# Mutating a minibinder against a DinB family protein

The target is a DinB family protein from Bacteroidota.

Target sequence: MNLNQACANILAQLTELVNQIHEPDFTKPAETLSRSTIGQHLRHTLEFFICFENGFQQGLVNYDKRAHDKRMESDKFIALSTIDRIRDFVFRLEEKAMRLEVGYDLEREDFITIETTAMRELVYNIEHAVHHMAIMKIGIHEIAPYVNLAPDFGVAASTLRYKEIAFSHAHS

Starting binder: GKEEIKKVIEEALDMVRKNYELHLQAGALIFGEIGDKNPRIMNMVDRALGSAQSMIATLESILKQLS

All structures here are computer models, and the binding effects are predicted from them, not measured.

## Helices 2 to 4 and the nearby loops

The first mutant changes the binder's arginine 40 to valine and aspartate 46 to serine, both in helix 3. The starting design cannot be placed reliably on the target, so neither residue has known partners. The start is predicted to be the better binder and stays the current lead. The mutant's placement is also uncertain, so contacts cannot explain the difference.

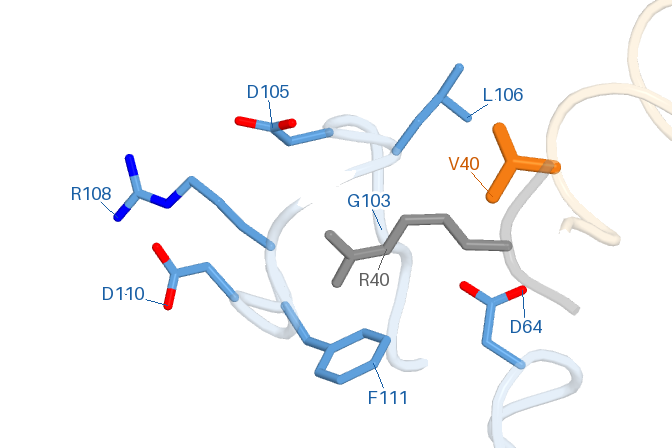
Arginine 40 to valine near target Asp64 and Leu106, with the old side chain gray, the new one orange and target residues blue. The close-ups each come from a single predicted structure, whose polar contacts are dashed; the description keeps to bonds found in a majority of the models.

Next, the binder's aspartate 36, in a loop, goes to serine and aspartate 46 to threonine. Should both be made, recognition of the target is expected to deteriorate. Two negative charges disappear, but with no trustworthy pose neither loss can be singled out.

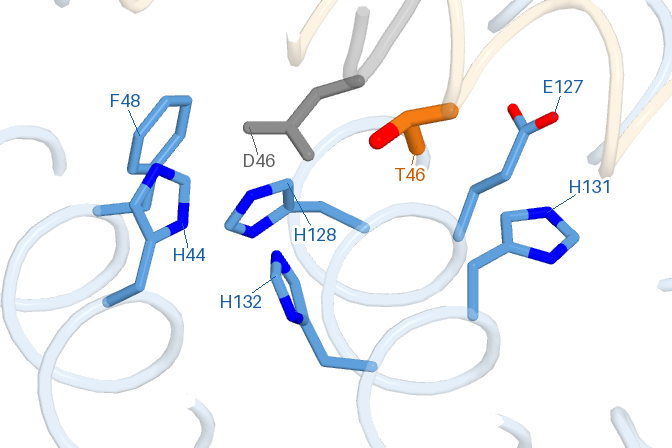
Aspartate 46 to threonine, with target His44, His128, His131 and His132.

Another mutant takes binder tyrosine 20 (loop) to asparagine, phenylalanine 31 (helix 2) to tyrosine and leucine 49 (helix 3) to valine. It is predicted to reduce affinity. Valine suits helices less well than leucine, which might contribute, though the docking remains unresolved.

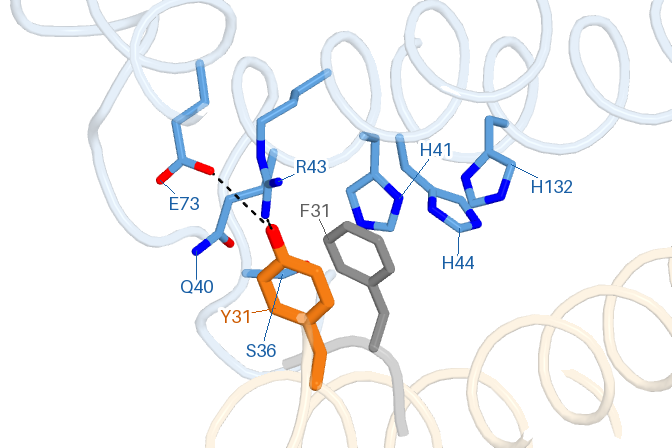
Phenylalanine 31 to tyrosine, with target Gln40, His41 and His44.

Now the binder's phenylalanine 31 becomes arginine, aspartate 36 becomes glutamate and alanine 57, in helix 4, becomes glutamate. The current lead is predicted to bind better. Two nonpolar side chains turn charged, but there are no dependable contacts to interpret.

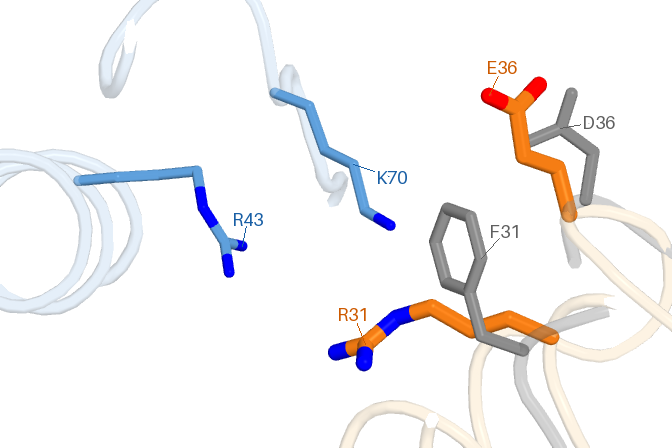
Phenylalanine 31 to arginine and aspartate 36 to glutamate, overlaid near target Arg43 and Lys70.

Then come binder leucine 24 to isoleucine in helix 2, with arginine 40 to leucine and asparagine 43 to serine in helix 3. Modelled recognition worsens. Helix 3 loses a positive charge and an amide, and the mutant finds no definite position.

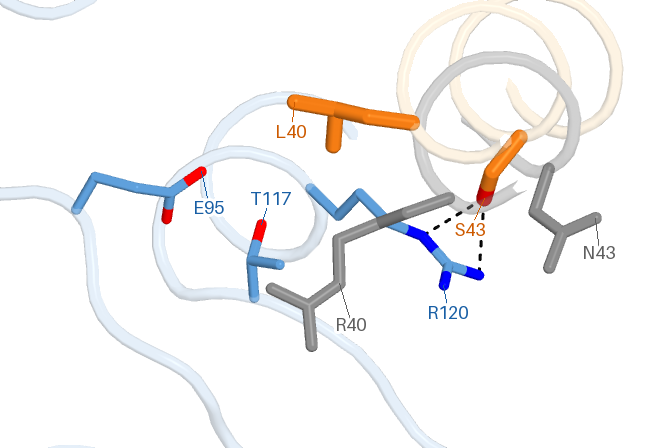
Arginine 40 to leucine and asparagine 43 to serine, overlaid near target Glu95, Thr117 and Arg120.

The next mutant changes the binder's alanine 28 (helix 2) to serine, aspartate 36 to asparagine and proline 39 (helix 3) to asparagine. It comes out roughly neutral for predicted affinity and is not kept. These neutral polar groups leave the docking unsettled.

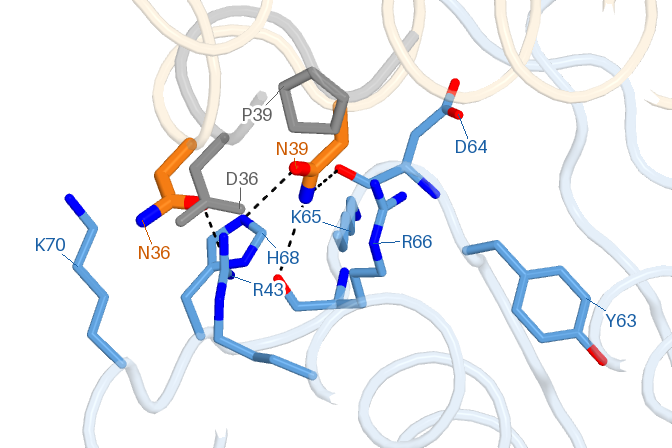
Aspartate 36 and proline 39 to asparagine, with target Arg43, Arg66 and His68.

Binder alanine 28 to aspartate and arginine 40 to glutamate together make the surface more negative. If they go ahead, the current lead is expected to remain the stronger binder. Without a credible pose, charge repulsion is only a guess.

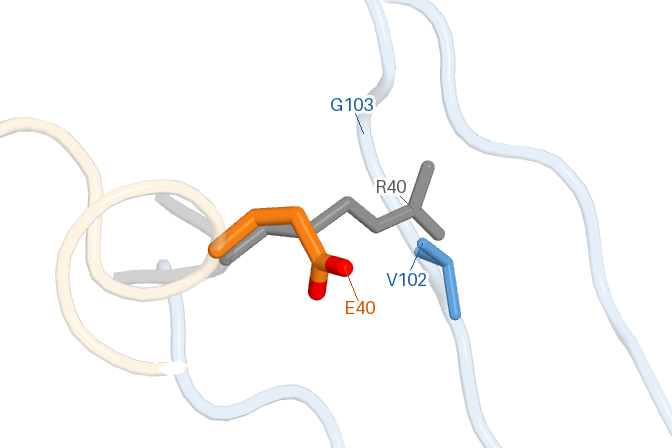
Arginine 40 to glutamate, overlaid near target Val102 and Gly103.

With the binder's leucine 29 changed to valine in helix 2 and arginine 47 to isoleucine in helix 3, predicted recognition declines. Both new side chains branch close to the backbone and may strain their helices, but no reliable interface is available to check.

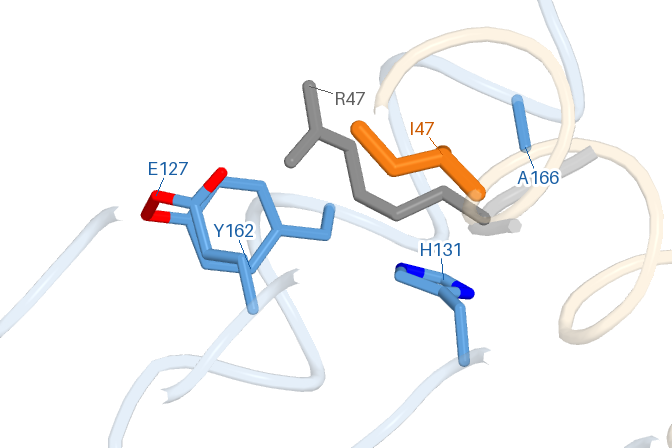
Arginine 47 to isoleucine, overlaid near target Glu127, His131 and Tyr162.

Binder tyrosine 20 to histidine comes paired with aspartate 46 to glutamine. This mutant is predicted to lower affinity, and its placement is unclear. Like serine and threonine, glutamine removes the charge at 46, though each arrives with another mutation.

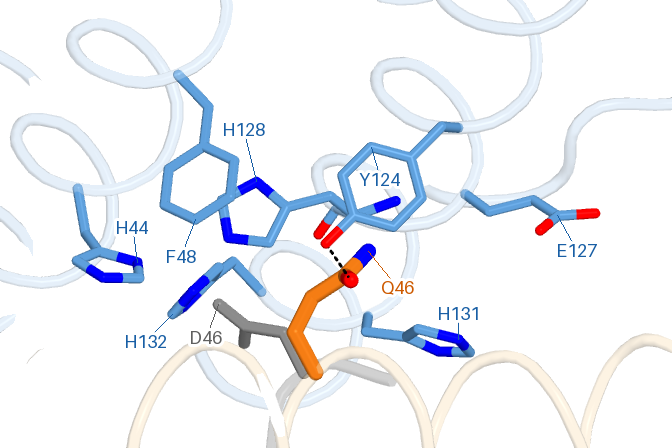
Aspartate 46 to glutamine, with target His44, His128 and His132.

Next, the binder's asparagine 43 goes to tyrosine, while helix 4 takes alanine 57 to lysine and lysine 64 to alanine. The starting design is predicted to bind better and remains the current lead. The uncertain docking offers no explanation.

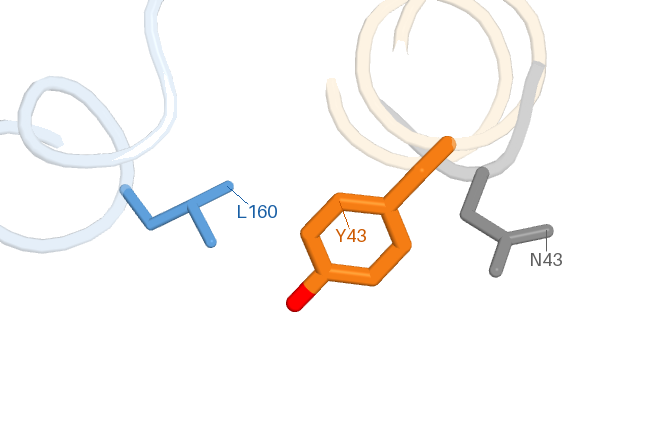
Asparagine 43 to tyrosine, overlaid near target Leu160.

## Helix 3 and the loop leading into it

This mutant changes binder lysine 37, in the loop, to serine, proline 39 to aspartate and arginine 40 to lysine. None has established contacts beforehand. Should all three be made, recognition is predicted to improve, and the mutant becomes the current lead.

There is now a credible pose. Binder Asp39 sits against target Arg66 and His68, forming a salt bridge with the first and a hydrogen bond with the second. Binder Lys40 rests on target Asp64, Gly103 and Leu106 and hydrogen bonds to the backbone of Asp105 and Arg108, while binder Ser37 has no consistent partner. Complementary charge at 39 and an amine suited to backbone carbonyls at 40 plausibly anchor the helix, although neither is tested alone.

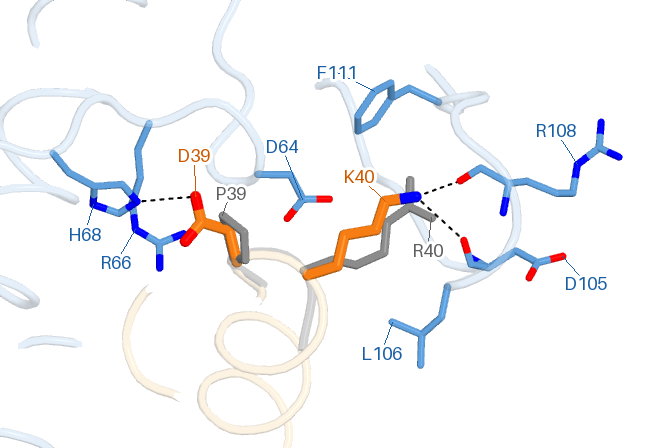
Arginine 40 to lysine and proline 39 to aspartate, with target Arg66, His68, Asp105 and Arg108.

From this lead, the binder's aspartate 39 goes to glutamine, asparagine 43 to lysine and aspartate 46 to serine. Besides Asp39's links to target Arg66 and His68, binder Asn43 hydrogen bonds to target Asp64, Arg66 and the Tyr63 backbone. Binder Asp46 hydrogen bonds to target His44, His128, His131 and His132.

Predicted affinity falls sharply, and the defined pose is lost. Glutamine cannot form the salt bridge, lysine brings positive charge near target Arg66, and serine is probably too short to span the histidines. Any of these could contribute.

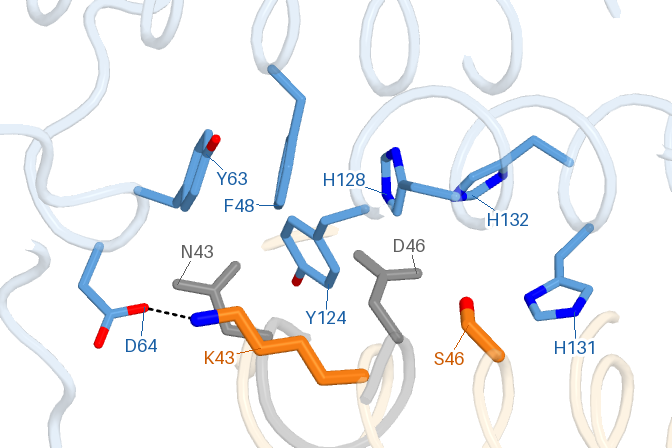
Aspartate 46 to serine and asparagine 43 to lysine, with target Asp64, His128 and His132.

Another mutant changes binder aspartate 39 to phenylalanine and leucine 49 to serine. Asp39 pairs with target Arg66 and His68, and Leu49 lies against target His131. The current lead is predicted to bind better, and the mutant has no dependable pose. The likely cost is some mix of the lost salt bridge and lost nonpolar contact.

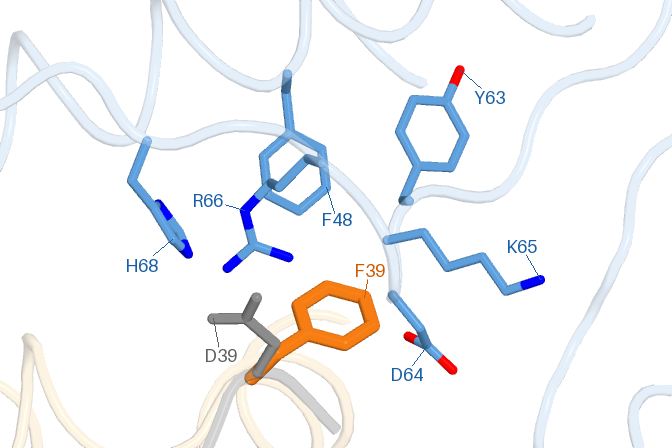
Aspartate 39 to phenylalanine, overlaid on the earlier pose with target Arg66 and His68.

## Helix 2 and the ends of the binding face

Now the binder's tyrosine 20 and alanine 52, in helix 4, both become proline. Tyr20 only grazes target His131, and Ala52 has no regular partner. Predicted recognition improves greatly, making this the current lead.

Neither proline makes lasting contact with the target. Elsewhere, binder Arg47 settles against target Tyr124, and binder Gln65 hydrogen bonds to the backbone of target Tyr104 and Leu106. Binder Leu24, Met44 and Asp46 lose their links to target Ala134, Leu106 and His131, respectively. Proline restricts the backbone, so the pair may reposition the helices, but the contacts do not clearly explain so large a gain.

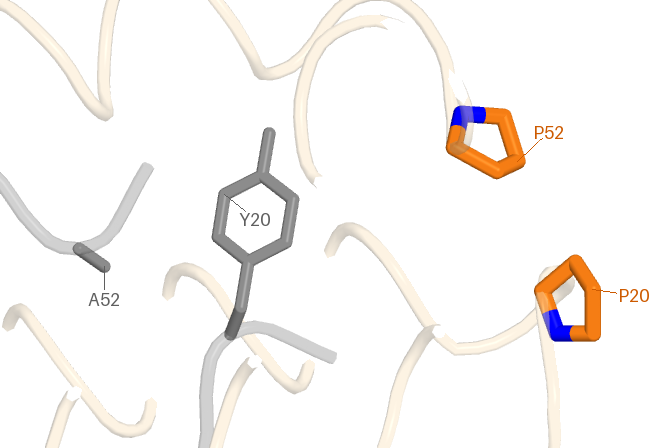
Tyrosine 20 and alanine 52 to proline, overlaid with no target residue close enough to draw.

In helix 2, binder histidine 23 goes to lysine and glycine 32 to asparagine. His23 has no steady partner, and Gly32 just brushes target Ser34 and Ser36. The mutant is predicted to enhance affinity and takes over as the current lead.

Binder Asn32 nestles against both serines and hydrogen bonds to their backbone, while Lys23 stays out of contact. Binder Leu24 regains target Ala134, and binder Lys40 trades target Phe111 for Gly103. An amide reaching exposed loop backbone is the likelier source of the gain, though it is not isolated.

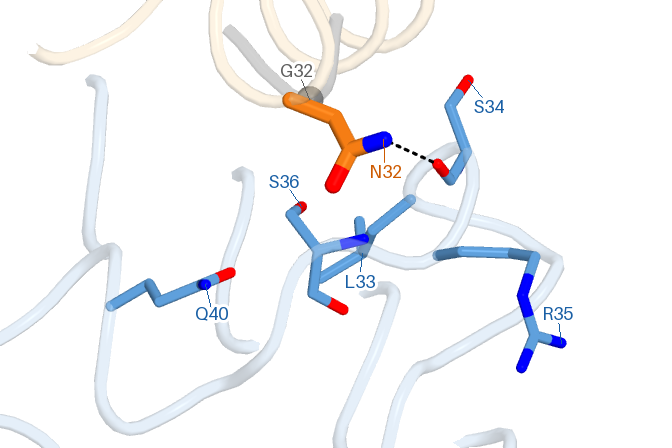
Glycine 32 to asparagine, with target Ser34 and Ser36.

## The middle of helix 3

Here the binder's asparagine 43 becomes threonine and methionine 44 becomes arginine. In the current lead, Asn43 hydrogen bonds to target Asp64, and Met44 lightly touches target Tyr104 and Leu106. The two designs are predicted to bind about equally well, so the lead stays.

Binder Thr43 hydrogen bonds to target Asp64 and Arg66. Binder Arg44 lies along target Tyr104 and Leu106 and bonds to the Tyr104 backbone. Binder Ile62 also reaches target Leu106, and binder Lys40 shifts from target Gly103 back to Phe111. The added hydrogen bonds may only repay the cost of shedding water.

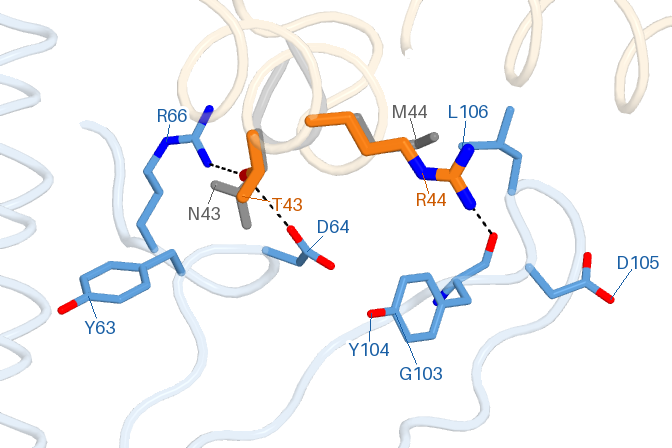
Asparagine 43 to threonine and methionine 44 to arginine, with target Asp64, Arg66, Tyr104 and Leu106.

## What this target wants

The best design carries Pro20, Lys23, Asn32, Ser37, Asp39, Lys40 and Pro52, and is predicted to bind far better than the start.

Final binder: GKEEIKKVIEEALDMVRKNPELKLQAGALIFNEIGDSNDKIMNMVDRALGSPQSMIATLESILKQLS

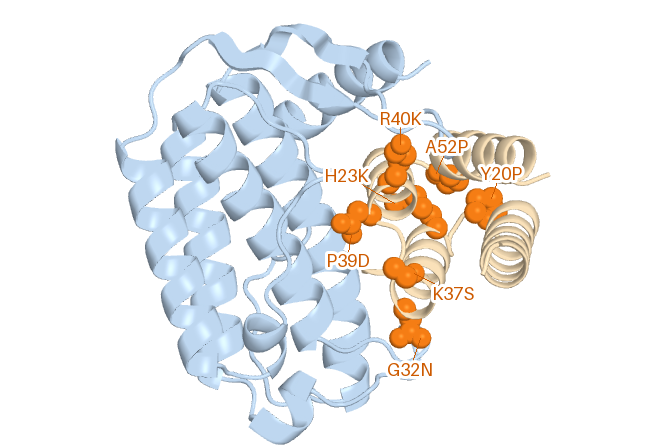
The final complex, with the target pale blue, the binder pale orange and the mutated side chains as orange spheres.

The predictions favor a polar helix 3, with aspartate at binder position 39 for target Arg66 and His68, lysine at 40 for the backbone of target Asp105 and Arg108, and aspartate at 46 for target His44, His128 and His132. Position 43 suits a small hydrogen-bonding group facing target Asp64. Amides at binder 32 and 65 engage target loop backbone, and binder Asp36 forms a salt bridge with target Arg43, despite sitting near the like-charged Glu47.

Nonpolar side chains support these bonds. Binder Leu24 meets target Ala134, Ile135 and Ile138, binder Phe31 meets target His41 and His44, and binder Leu49 meets target His131 and His132. Binder Ile41 and Leu66 cover target Leu106. The models also favor the proline pair at 20 and 52, apparently indirectly.

The predictions argue against removing the charge at binder 39 or 46, making 40 nonpolar or acidic, putting lysine or tyrosine at 43, or shrinking Leu49. Each of those is tried only alongside other mutations, so its individual cost is uncertain.